The target is methionine--tRNA ligase from Actinomycetes.

Target sequence: MAAKLALPKKVFAHGWLLVGGEKMSKSKLTGIAPSDITDHFGVDAFRYYFMRAIPFGSDGSFSWEDMAARYTSELANDFGNLASRLAAMVEKYCDGILPNPAKDEELASALSKTVESADKAIVALDFQGGINAIMDFCKAVNGYVTIQQPWVVAKDESKKSELDAILYNTAESLRALAILLHPVMPLSTSKLWSYLGAEGSLGPIGSQRISDVAKWGQLKGGSKIIKGDILFPRLPDIES

Starting minibinder sequence: PPEPYEFTEEEINEVVNFALEFSVDLSAKQFRRLFKRAIDRLNAQGLSGEQIASELYDLAIEWWFSLGQGRFEEVLNQ

Backbone model:
């Protein structure tokens, strides 16, 4: 019974790695060498694009314009800037120290649904749908910060616990995103893991289990949030 | 009535650079316009230079989560 329950979870993590590698090896890169793409965008963005935009088992062609657009919108703005903006907010409002745990029920519920949807997508070999579900959660976290307006809440000393909760919930969401995206973007998510101070309290990102990712409240208060390098810096246009 | 605080170009550039570091939606010119408008408004409210500076950093954080350029032009035209 225990082995049966553990087997489905191991199959998911293993399935990401097996199919991800196979998809990249079967994709055709018309007129552009893979090294040209990775030299410009980085290896993580290359892996993300192929999993996100090129249907599994198809002759989908690479589009430099589409990759540049997705890099900017999805990787730089939705994901990378969320991490950097959290670090800046924790620095300004909390002296760089992650506040004590809190739980926003809508975010926690959204995370649980995201894990379920990504799981179903992997089983169905729908890696575009799986990554899309994860990135929809990333957008929901950005929207949460916008709605909660921590810059307004910070002006009222009597609302310090509310401000702390907003910042904790954002950091805790980034913990989950790092784990969910790690099979696709291991370098960037490992940097994020370090910037969140997660290794000290939770261990290395590679030891994290997808079966545990939706358990809210794993980041501990009191760790230092590091404003590190920008995960997906804005890139110059290709000159002609 | 308190005297308006006159921000130097260097002080304004410092906040603009902070805002730009994590934004893909607005340019340096657009942030400068927003901050200069905010400085005028906050001076009219009687805030000190230190209070205004803190408000500008809060405003930068707010605009990181704001909509794109269409929303920017709408805000400036109000």
């Amino acid at each position: 019974m225990a082995a049966k329950l553990a087997l489905p979870k191991k199959v998911f993590a293993h399935g990401w790695l097996l199919v991800g590698g196979e998809k990249m090896s079967k994709s055709k890169l018309t007129g552009i060498a893979p090294s040209d793409i990775t030299d410009h965008f980085g290896v993580d963005a290359f892996r993300y694009y192929f999993m996100r935009a090129i249907p599994f088992g198809s002759d989908g062609s690479f589009s430099w314009e589409d990759m540049a657009a997705r890099y900017t919108s999805e990787l730089a703005n939705d994901f990378g800037n969320l991490a950097s903006r959290l670090a800046a907010m924790v620095e300004k409002y909390c002296d760089g120290i992650l506040p004590n745990p809190a739980k926003d029920e809508e975010l926690a519920s959204a995370l649980s649904k995201t894990v379920e949807s990504a799981d179903k997508a992997i089983v169905a070999l729908d890696f575009q749908g799986g990554i899309n579900a994860i990135m929809d959660f990333c957008k929901a976290v950005n929207g949460y910060v916008t709605i909660q307006q921590p810059w307004v809440v910070a002006k009222d000393e009597s609302k310090k616990s509310e401000l702390d909760a907003i910042l904790y919930n954002t950091a805790e969401s980034l913990r989950a995103l790092a784990i969910l995206l790690h099979p696709v973007m291991p370098l960037s998510t490992s940097k994020l893991w370090s910037y969140l101070g997660a290794e000290g309290s939770l261990g290395p990102i590679g030891s994290q289990r997808i079966s545990d990712v939706a358990k809210w409240g794993q980041l501990k208060g009191g760790s230092k949030i590091i404003k590190g390098d920008i995960l997906f810096p804005r890139l110059p246009d290709i000159e002609s | 009535p308190p005297e308006p605080y006159e921000f130097t170009e260097e002080e304004i550039n410092e906040v603009v650079n902070f805002a730009l570091e994590f934004s893909v939606d607005l340019s340096a010119k657009q942030f400068r316009r927003l901050f200069k408008r905010a400085i005028d408004r906050l001076n009219a409210q009687g805030l000190s230079g230190e209070q205004i500076a803190s408000e500008l950093y809060d405003l930068a954080i707010e605009w990181w989560f704001s909509l794109g350029q269409g929303r920017f032009e709408e805000v400036l035209n109000q």

Every structure and binding outcome here comes from prediction, and none has been measured.

If the binder takes on Glu21→Met/Phe22→Gln, its engagement with the target is predicted to be severely impaired. In the binder's first helix, Glu21 forms a salt bridge with target Lys227, while Phe22 lies against target Asn81, Ser84, Arg85, Lys227 and Ile230. The variant has no reliable modelled pose. Losing either the charge or the hydrophobic ring could be responsible, and the starting design remains the parent sequence.

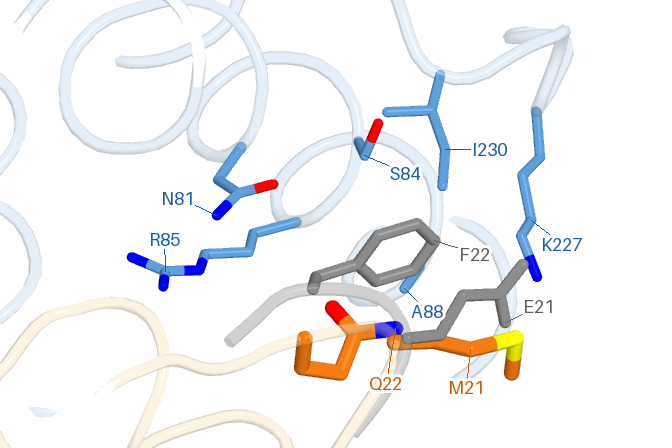
Glu21→Met/Phe22→Gln is overlaid on the parent pose, with old side chains in gray, new ones in orange and target residues, including Arg85, Lys227 and Ile230, in blue. Here and below, any dashes link polar atoms that lie close in one sampled model; only those that persist from model to model count as bonds in the text.

The Phe22→His/Asp58→Glu design, set against the parent sequence, is a much weaker predicted binder. Asp58, in the binder's third helix, pairs with target Lys92 and Lys155 and hydrogen bonds to target Tyr93. Glutamate keeps that charge but extends its reach, while histidine makes position 22 more polar. No dependable complex emerges, and neither swap can be blamed alone.

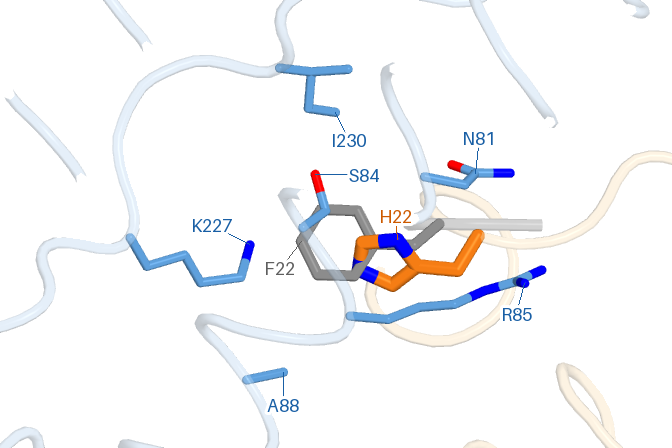
Phe22→His is shown beside target Asn81, Ser84, Arg85 and Ile230.

If Ile61→Leu goes ahead, the parent sequence is expected to be the better binder by far. Binder Ile61 nestles against target Met89, Tyr93 and Trp151, whereas the leucine design cannot be placed with confidence. The two side chains share their size and hydrophobicity, which suggests that this patch is sensitive to where a side chain branches.

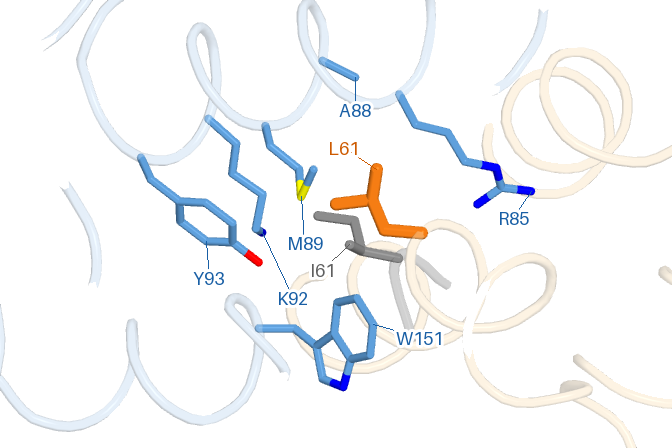
Ile61→Leu is shown among target Met89, Tyr93 and Trp151.

For Glu21→Trp, predicted affinity is far lower than that of the parent sequence. A bulky neutral ring replaces the acid that pairs with target Lys227 and touches target Ile230, and the binding pose becomes uncertain. The lost charge, the added bulk or both may be at fault.

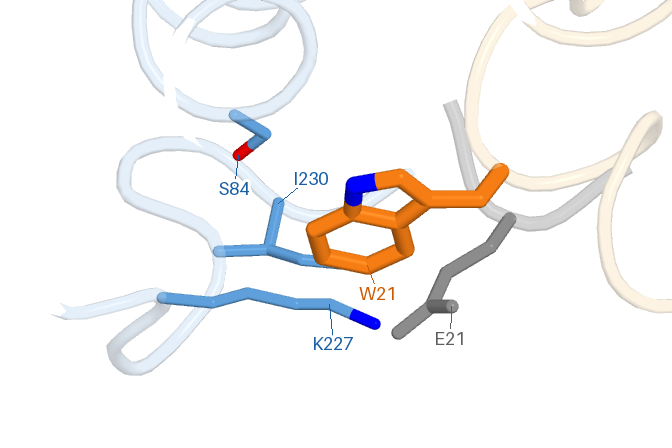
Glu21→Trp is overlaid on the parent pose near target Ser84, Lys227 and Ile230.

Giving the binder Glu62→Tyr is predicted to impair its engagement sharply. Binder Glu62 rests against target Trp151. An aromatic partner for a tryptophan can look attractive, but this design finds no convincing pose, perhaps because the site accommodates a flexible acid more easily than a rigid ring.

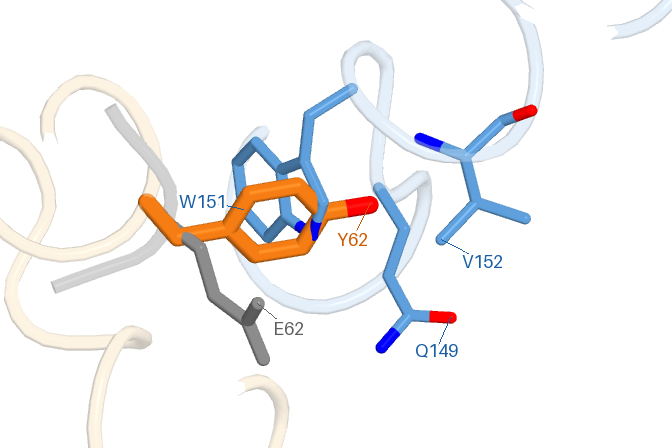
Glu62→Tyr is overlaid on the parent pose near target Gln149, Trp151 and Val152.

The Phe22→Leu/Ser23→Tyr design is a stronger predicted binder than the parent sequence. Leu22 keeps contact with target Asn81, Ser84 and Arg85 but gives up the phenylalanine's other interactions. In the adjoining binder loop, Ser23 offered a backbone hydrogen bond to target Arg234; Tyr23 instead covers target Thr72, Ala76 and Arg234 and makes a backbone hydrogen bond with Asn81. Binder Gly68 gains a backbone bond to target Asn77, while binder Val24 and Phe65 let go of target Asn77 and Thr146, respectively. Broader packing at position 23 may help, as may a better fit at 22. Both swaps carry forward.

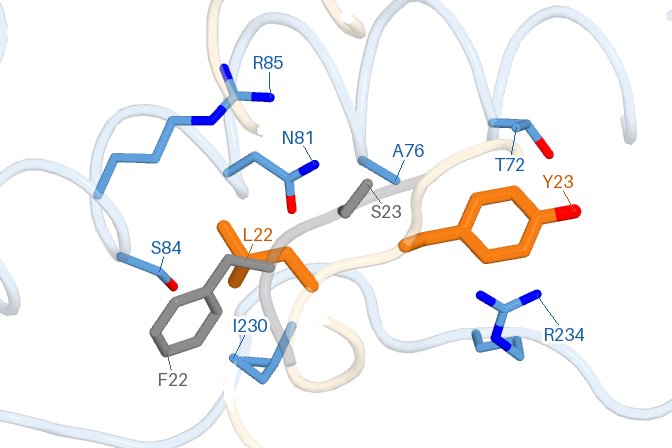
Phe22→Leu/Ser23→Tyr is shown with target Thr72, Ala76, Asn81, Arg85 and Arg234.

If Glu21→Asp/Tyr23→Leu goes ahead, the new parent sequence remains much the better binder in the prediction. Aspartate shortens the acid that reaches target Lys227, and leucine removes the ring spread over target Thr72, Ala76 and Arg234. Without a trustworthy pose, it is unclear which change matters more.

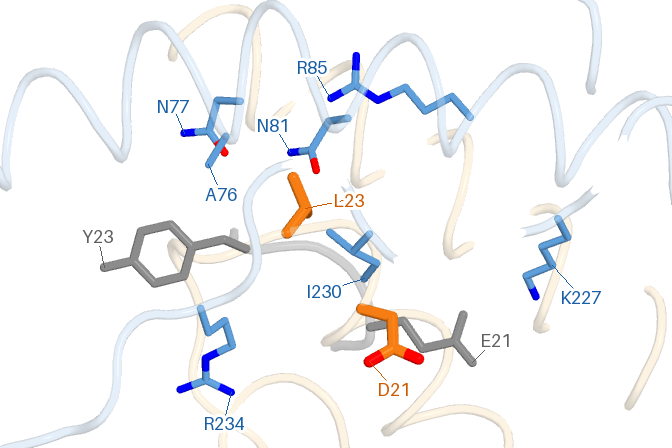
Glu21→Asp/Tyr23→Leu is shown near target Ala76, Lys227 and Arg234.

With Leu22→Glu/Asp58→Leu/Glu62→Asp, computed affinity falls far below that of the parent sequence. The swaps put a charge where binder Leu22 meets target Asn81, Ser84 and Arg85, remove the acid bonded to target Lys92 and Tyr93, and shorten the side chain beside target Trp151. The complex is poorly defined, plausibly because charged and hydrophobic groups are now misplaced.

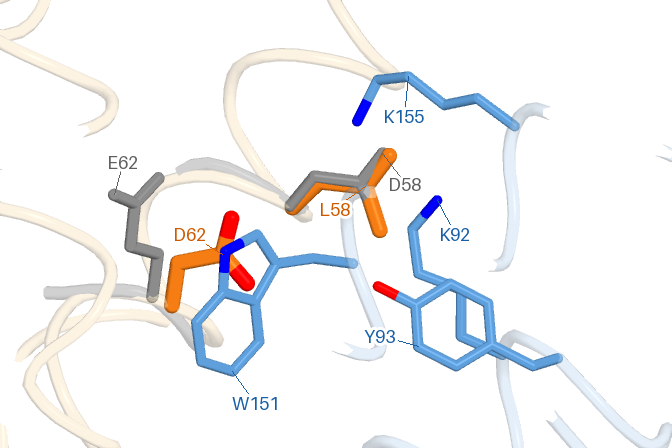
Asp58→Leu/Glu62→Asp is overlaid on the parent pose beside target Lys92, Tyr93, Trp151 and Lys155.

If the binder takes on Tyr23→Ser/Asp25→Leu/Trp64→Ser, its engagement is predicted to be greatly enhanced. Ser23 trades the tyrosine's contacts for its earlier backbone bond to target Arg234. Leu25 settles against target Asn77, where the aspartate had no lasting contact. In the third helix, Ser64 loses the tryptophan's contact with target Ala88 but keeps the packing and backbone bond at target Arg85, and adds a side-chain hydrogen bond to it.

Elsewhere, binder Phe18 now reaches target Ala88, binder Glu21 touches target Ile230, and binder Leu22 gains a backbone bond to target Arg85, although binder Gly68 loses its bond to target Asn77. Removing the large tryptophan may let the first helix sit closer, but the credit belongs to the swaps as a set. This design becomes the parent sequence.

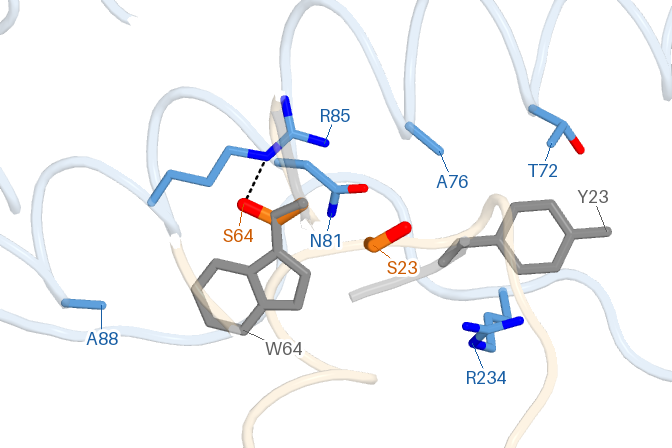
Tyr23→Ser/Trp64→Ser is shown with target Thr72, Ala76, Arg85, Ala88 and Arg234.

Set against this parent sequence, Leu22→Tyr/Asp58→Val/Ser64→Trp is a far weaker predicted binder. Binder Leu22 and Ser64 both adjoin target Arg85, so large rings at both positions may crowd it. Valine also cannot reproduce the polar bonds from binder Asp58 to target Lys92, Tyr93 and Lys155. No reliable pose is available to distinguish these explanations.

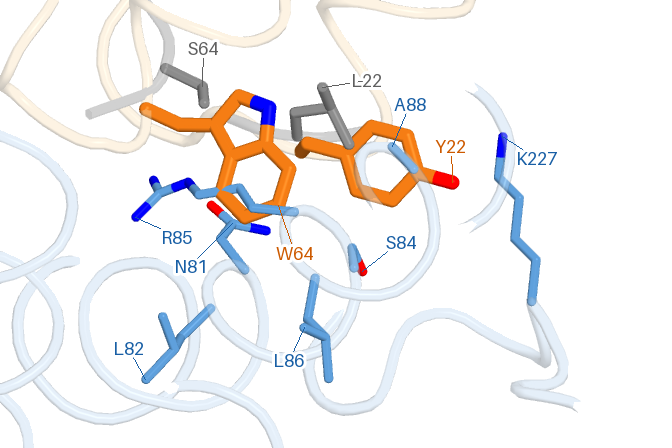
Leu22→Tyr/Ser64→Trp is overlaid on the parent pose around target Ser84, Arg85 and Ala88.

Should Val24→His/Glu55→Tyr/Ser64→Ile go ahead, the parent sequence is expected to bind much better than the variant. Binder Val24 now lies against target Thr72, Ala76, Asn77 and Arg234, where histidine may fit poorly. The other swaps remove the acid paired with target Lys155 and the hydroxyl bonded to target Arg85. Any of these could explain why the design has no settled position on the target.

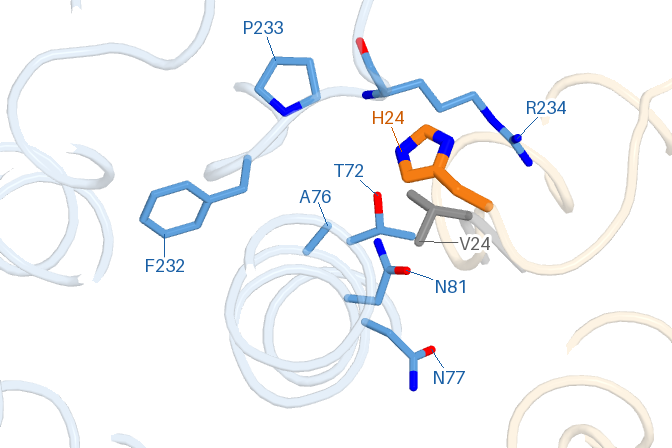
Val24→His is overlaid on the parent pose among target Thr72, Ala76, Asn77 and Arg234.

For Tyr57→Glu, predicted affinity is higher than that of the parent sequence. The tyrosine simply leans on target Lys92, while glutamate keeps that contact and adds a salt bridge. Binder Ser54 also gains a backbone hydrogen bond with the same lysine, and binder Gln69 meets target Thr146. An acid seems to suit this positively charged neighbor better than a large ring does, and Glu57 joins the parent sequence.

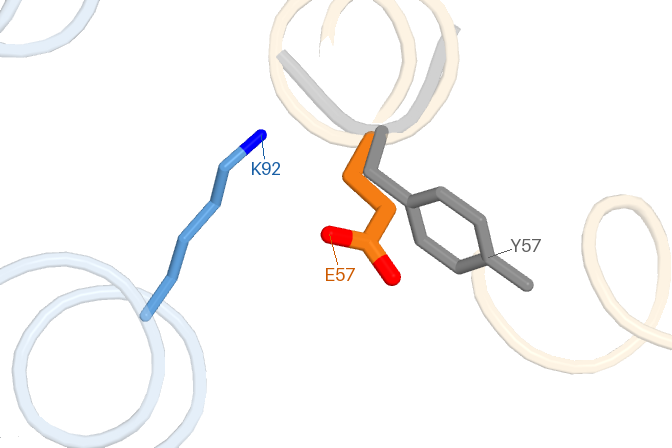
Tyr57→Glu is shown beside target Lys92.

If the binder takes on Glu57→Asp, its engagement is predicted to be roughly preserved. The shorter acid still touches target Lys92 but no longer forms the salt bridge. This refines the previous lesson: a nearby negative charge, or simply a smaller side chain than tyrosine, may matter more than the bridge itself. The parent sequence keeps Glu57.

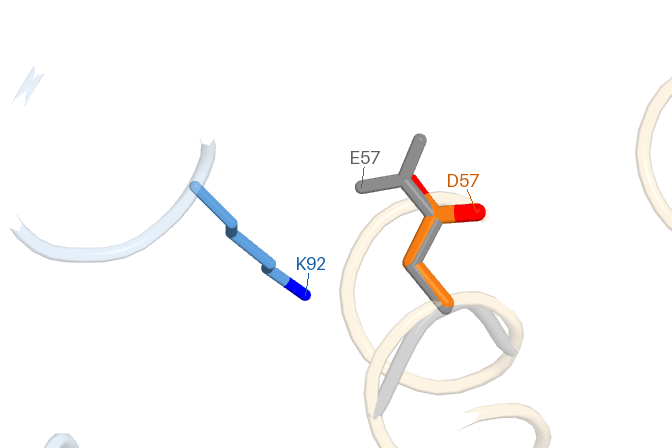
Glu57→Asp is shown next to target Lys92.

The Leu26→Gln/Glu57→Asp/Gln69→His design is a weaker predicted binder than the parent sequence. Gln26 retains the loop's backbone bond to target Arg234, Asp57 again lacks the bridge to target Lys92, and His69 loses the glutamine's contact with target Thr146. Since Asp57 alone makes little difference, the cost probably comes from the other swaps or from the combination.

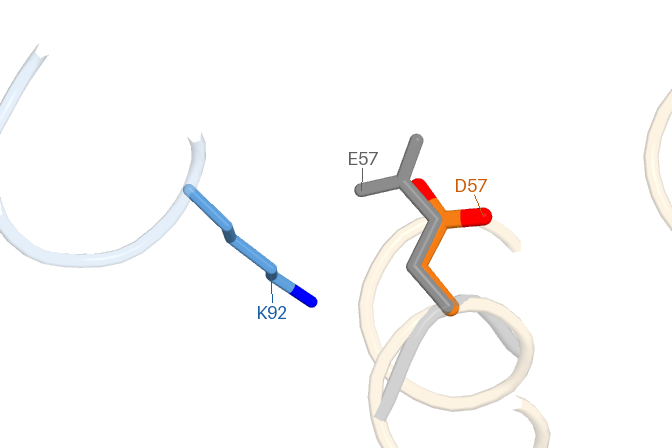
The Glu57→Asp swap of this design is shown with target Lys92.

If Glu57→Gly/Glu62→Asp/Arg71→Val goes ahead, the parent sequence is predicted to be the better binder by a wide margin. Gly57 hardly reaches target Lys92, and Val71 gives up the arginine's faint contact with target Thr146. Asp62 stays against target Trp151 and even adds a hydrogen bond, but binder Val24 loses its backbone bond to target Asn81. Glycine may also destabilize the third helix, so a new hydrogen bond need not mean a net gain.

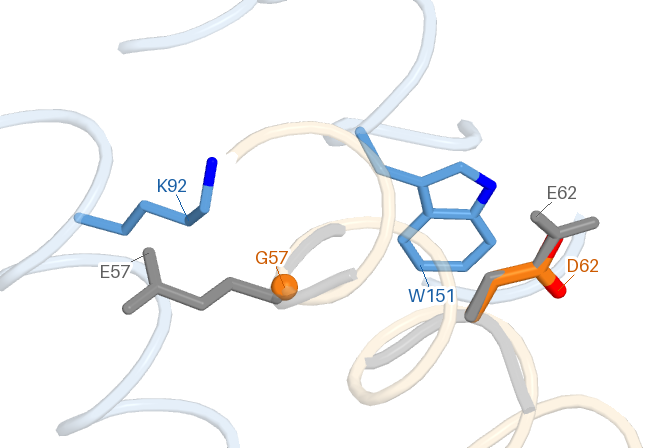
Glu57→Gly/Glu62→Asp is shown with target Lys92 and Trp151.

With Leu22→Thr/Ser23→Tyr/Glu57→Asp, modelled affinity is far lower than that of the parent sequence. Thr22 gains a backbone bond to target Asn81 but leaves target Ala88, and Asp57 drops the bridge to target Lys92. Tyr23 now rests on target Asn77, which binder Val24 and Leu25 no longer touch, and Val24 also loses its bond to target Asn81. Tyr23 was part of an earlier improvement, so its effect may depend on its neighbors; here it appears to compete with them.

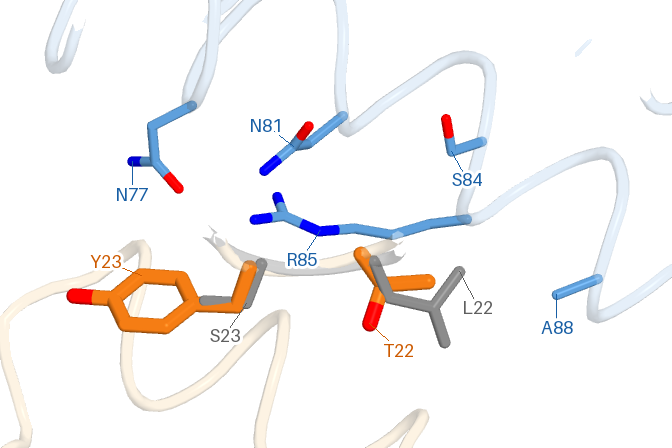
Leu22→Thr/Ser23→Tyr is shown near target Asn77, Asn81, Arg85 and Ala88.

Giving the binder Glu57→Asp/Phe65→Tyr/Gly68→Tyr is predicted to impair its engagement severely. Binder Phe65 sits among target Leu82, Arg85, Met89, Asn142, Val145 and Trp151. Tyr65 picks up target Thr146 but loses Leu82, Met89 and Asn142, as might happen if its hydroxyl is unwelcome in a largely hydrophobic pocket. Tyr68 spreads over target Asn77, Asp78 and Asn142, where glycine only grazed Asn77. Meanwhile binder Leu22 and Asp58 part from target Ala88 and Trp151, respectively, and Asp57 lacks the salt bridge. Either tyrosine could be disturbing the fit.

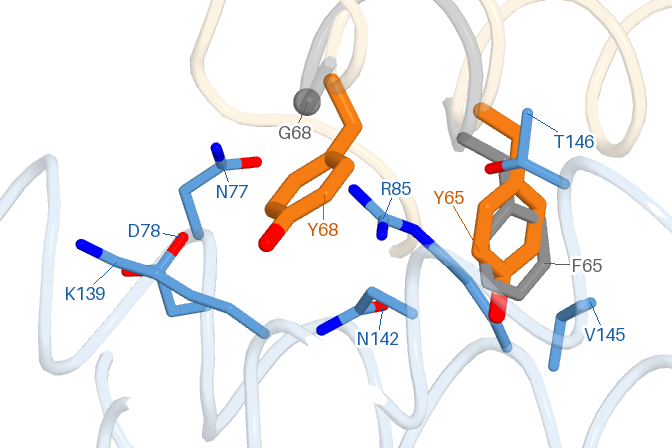
Phe65→Tyr/Gly68→Tyr is shown among target Asn77, Asp78, Arg85, Asn142 and Val145.

The Phe18→Tyr/Ser23→Asp/Gly68→Gln design, set against the parent sequence, is a roughly equivalent predicted binder. Asp23 adds a salt bridge to target Arg234, and Gln68 lies against target Asn77, Arg85 and Asn142 while hydrogen bonding to Asp78. However, Tyr18 only skims target Ala88 and Lys227, and binder Ser64 loses its backbone bond to target Arg85. The backbone bond with target Asn81 passes from binder Val24 to Leu22. Gains and losses appear to cancel, and the parent sequence stands.

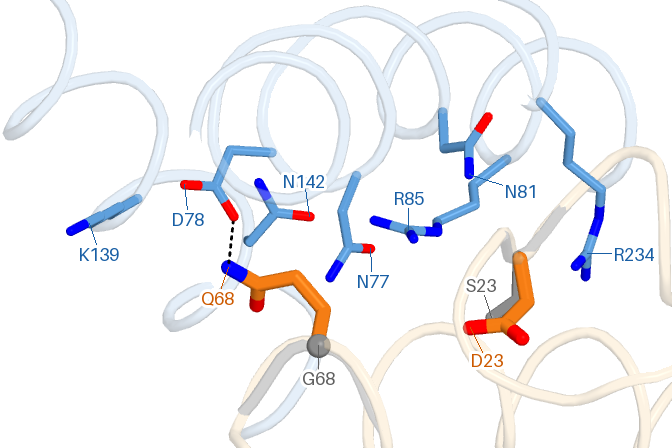
Ser23→Asp/Gly68→Gln is shown with target Asn77, Asp78, Arg85, Asn142 and Arg234.

The best design overall carries Phe22→Leu/Asp25→Leu/Tyr57→Glu/Trp64→Ser. It has a confidently modelled interface and is predicted to bind far better than the starting design.

Final minibinder sequence: PPEPYEFTEEEINEVVNFALELSVLLSAKQFRRLFKRAIDRLNAQGLSGEQIASELEDLAIEWSFSLGQGRFEEVLNQ

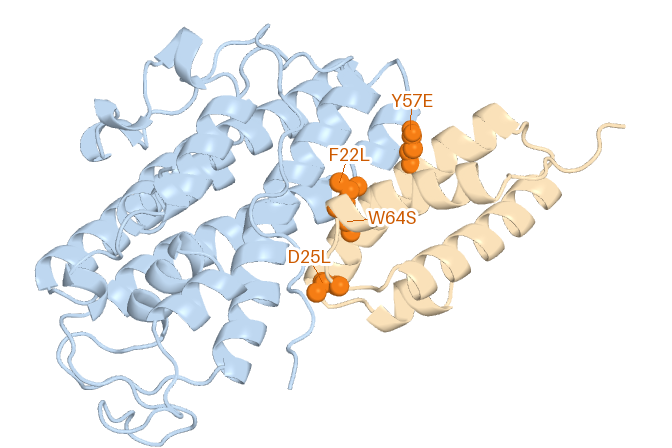
The whole final complex is shown with the target in pale blue, the binder in pale orange and the side chains that differ from the start as orange spheres.

Against this target, the predictions favor a third helix with a closely fitted hydrophobic center: binder Ile61 on target Met89, Tyr93 and Trp151, and binder Phe65 in the adjacent pocket. Around it they favor acids at binder positions 55, 57 and 58, facing target Lys92 and Lys155, with either glutamate or aspartate serving at 57. The best design also keeps binder Glu62 beside target Trp151 and Gln69 on target Thr146, and places a small, polar serine at 64 against target Arg85.

Along the first helix and its loop, the favored arrangement pairs binder Glu21 with target Lys227 and sets binder Leu22 against target Ser84, Arg85 and Ala88. Aliphatic side chains at binder positions 24 and 25 cover target Asn77, while the loop makes backbone hydrogen bonds with target Asn81 and Arg234.

The clearest swaps to avoid are Ile61→Leu, Glu21→Trp and Glu62→Tyr, each of which sharply lowers predicted binding on its own. With less certainty, because they appear only in combinations, the predictions also argue against polar residues at binder position 22, hydrophobic replacements for Asp58, glycine at 57, bulky side chains at 64 and tyrosines at 65 and 68 together.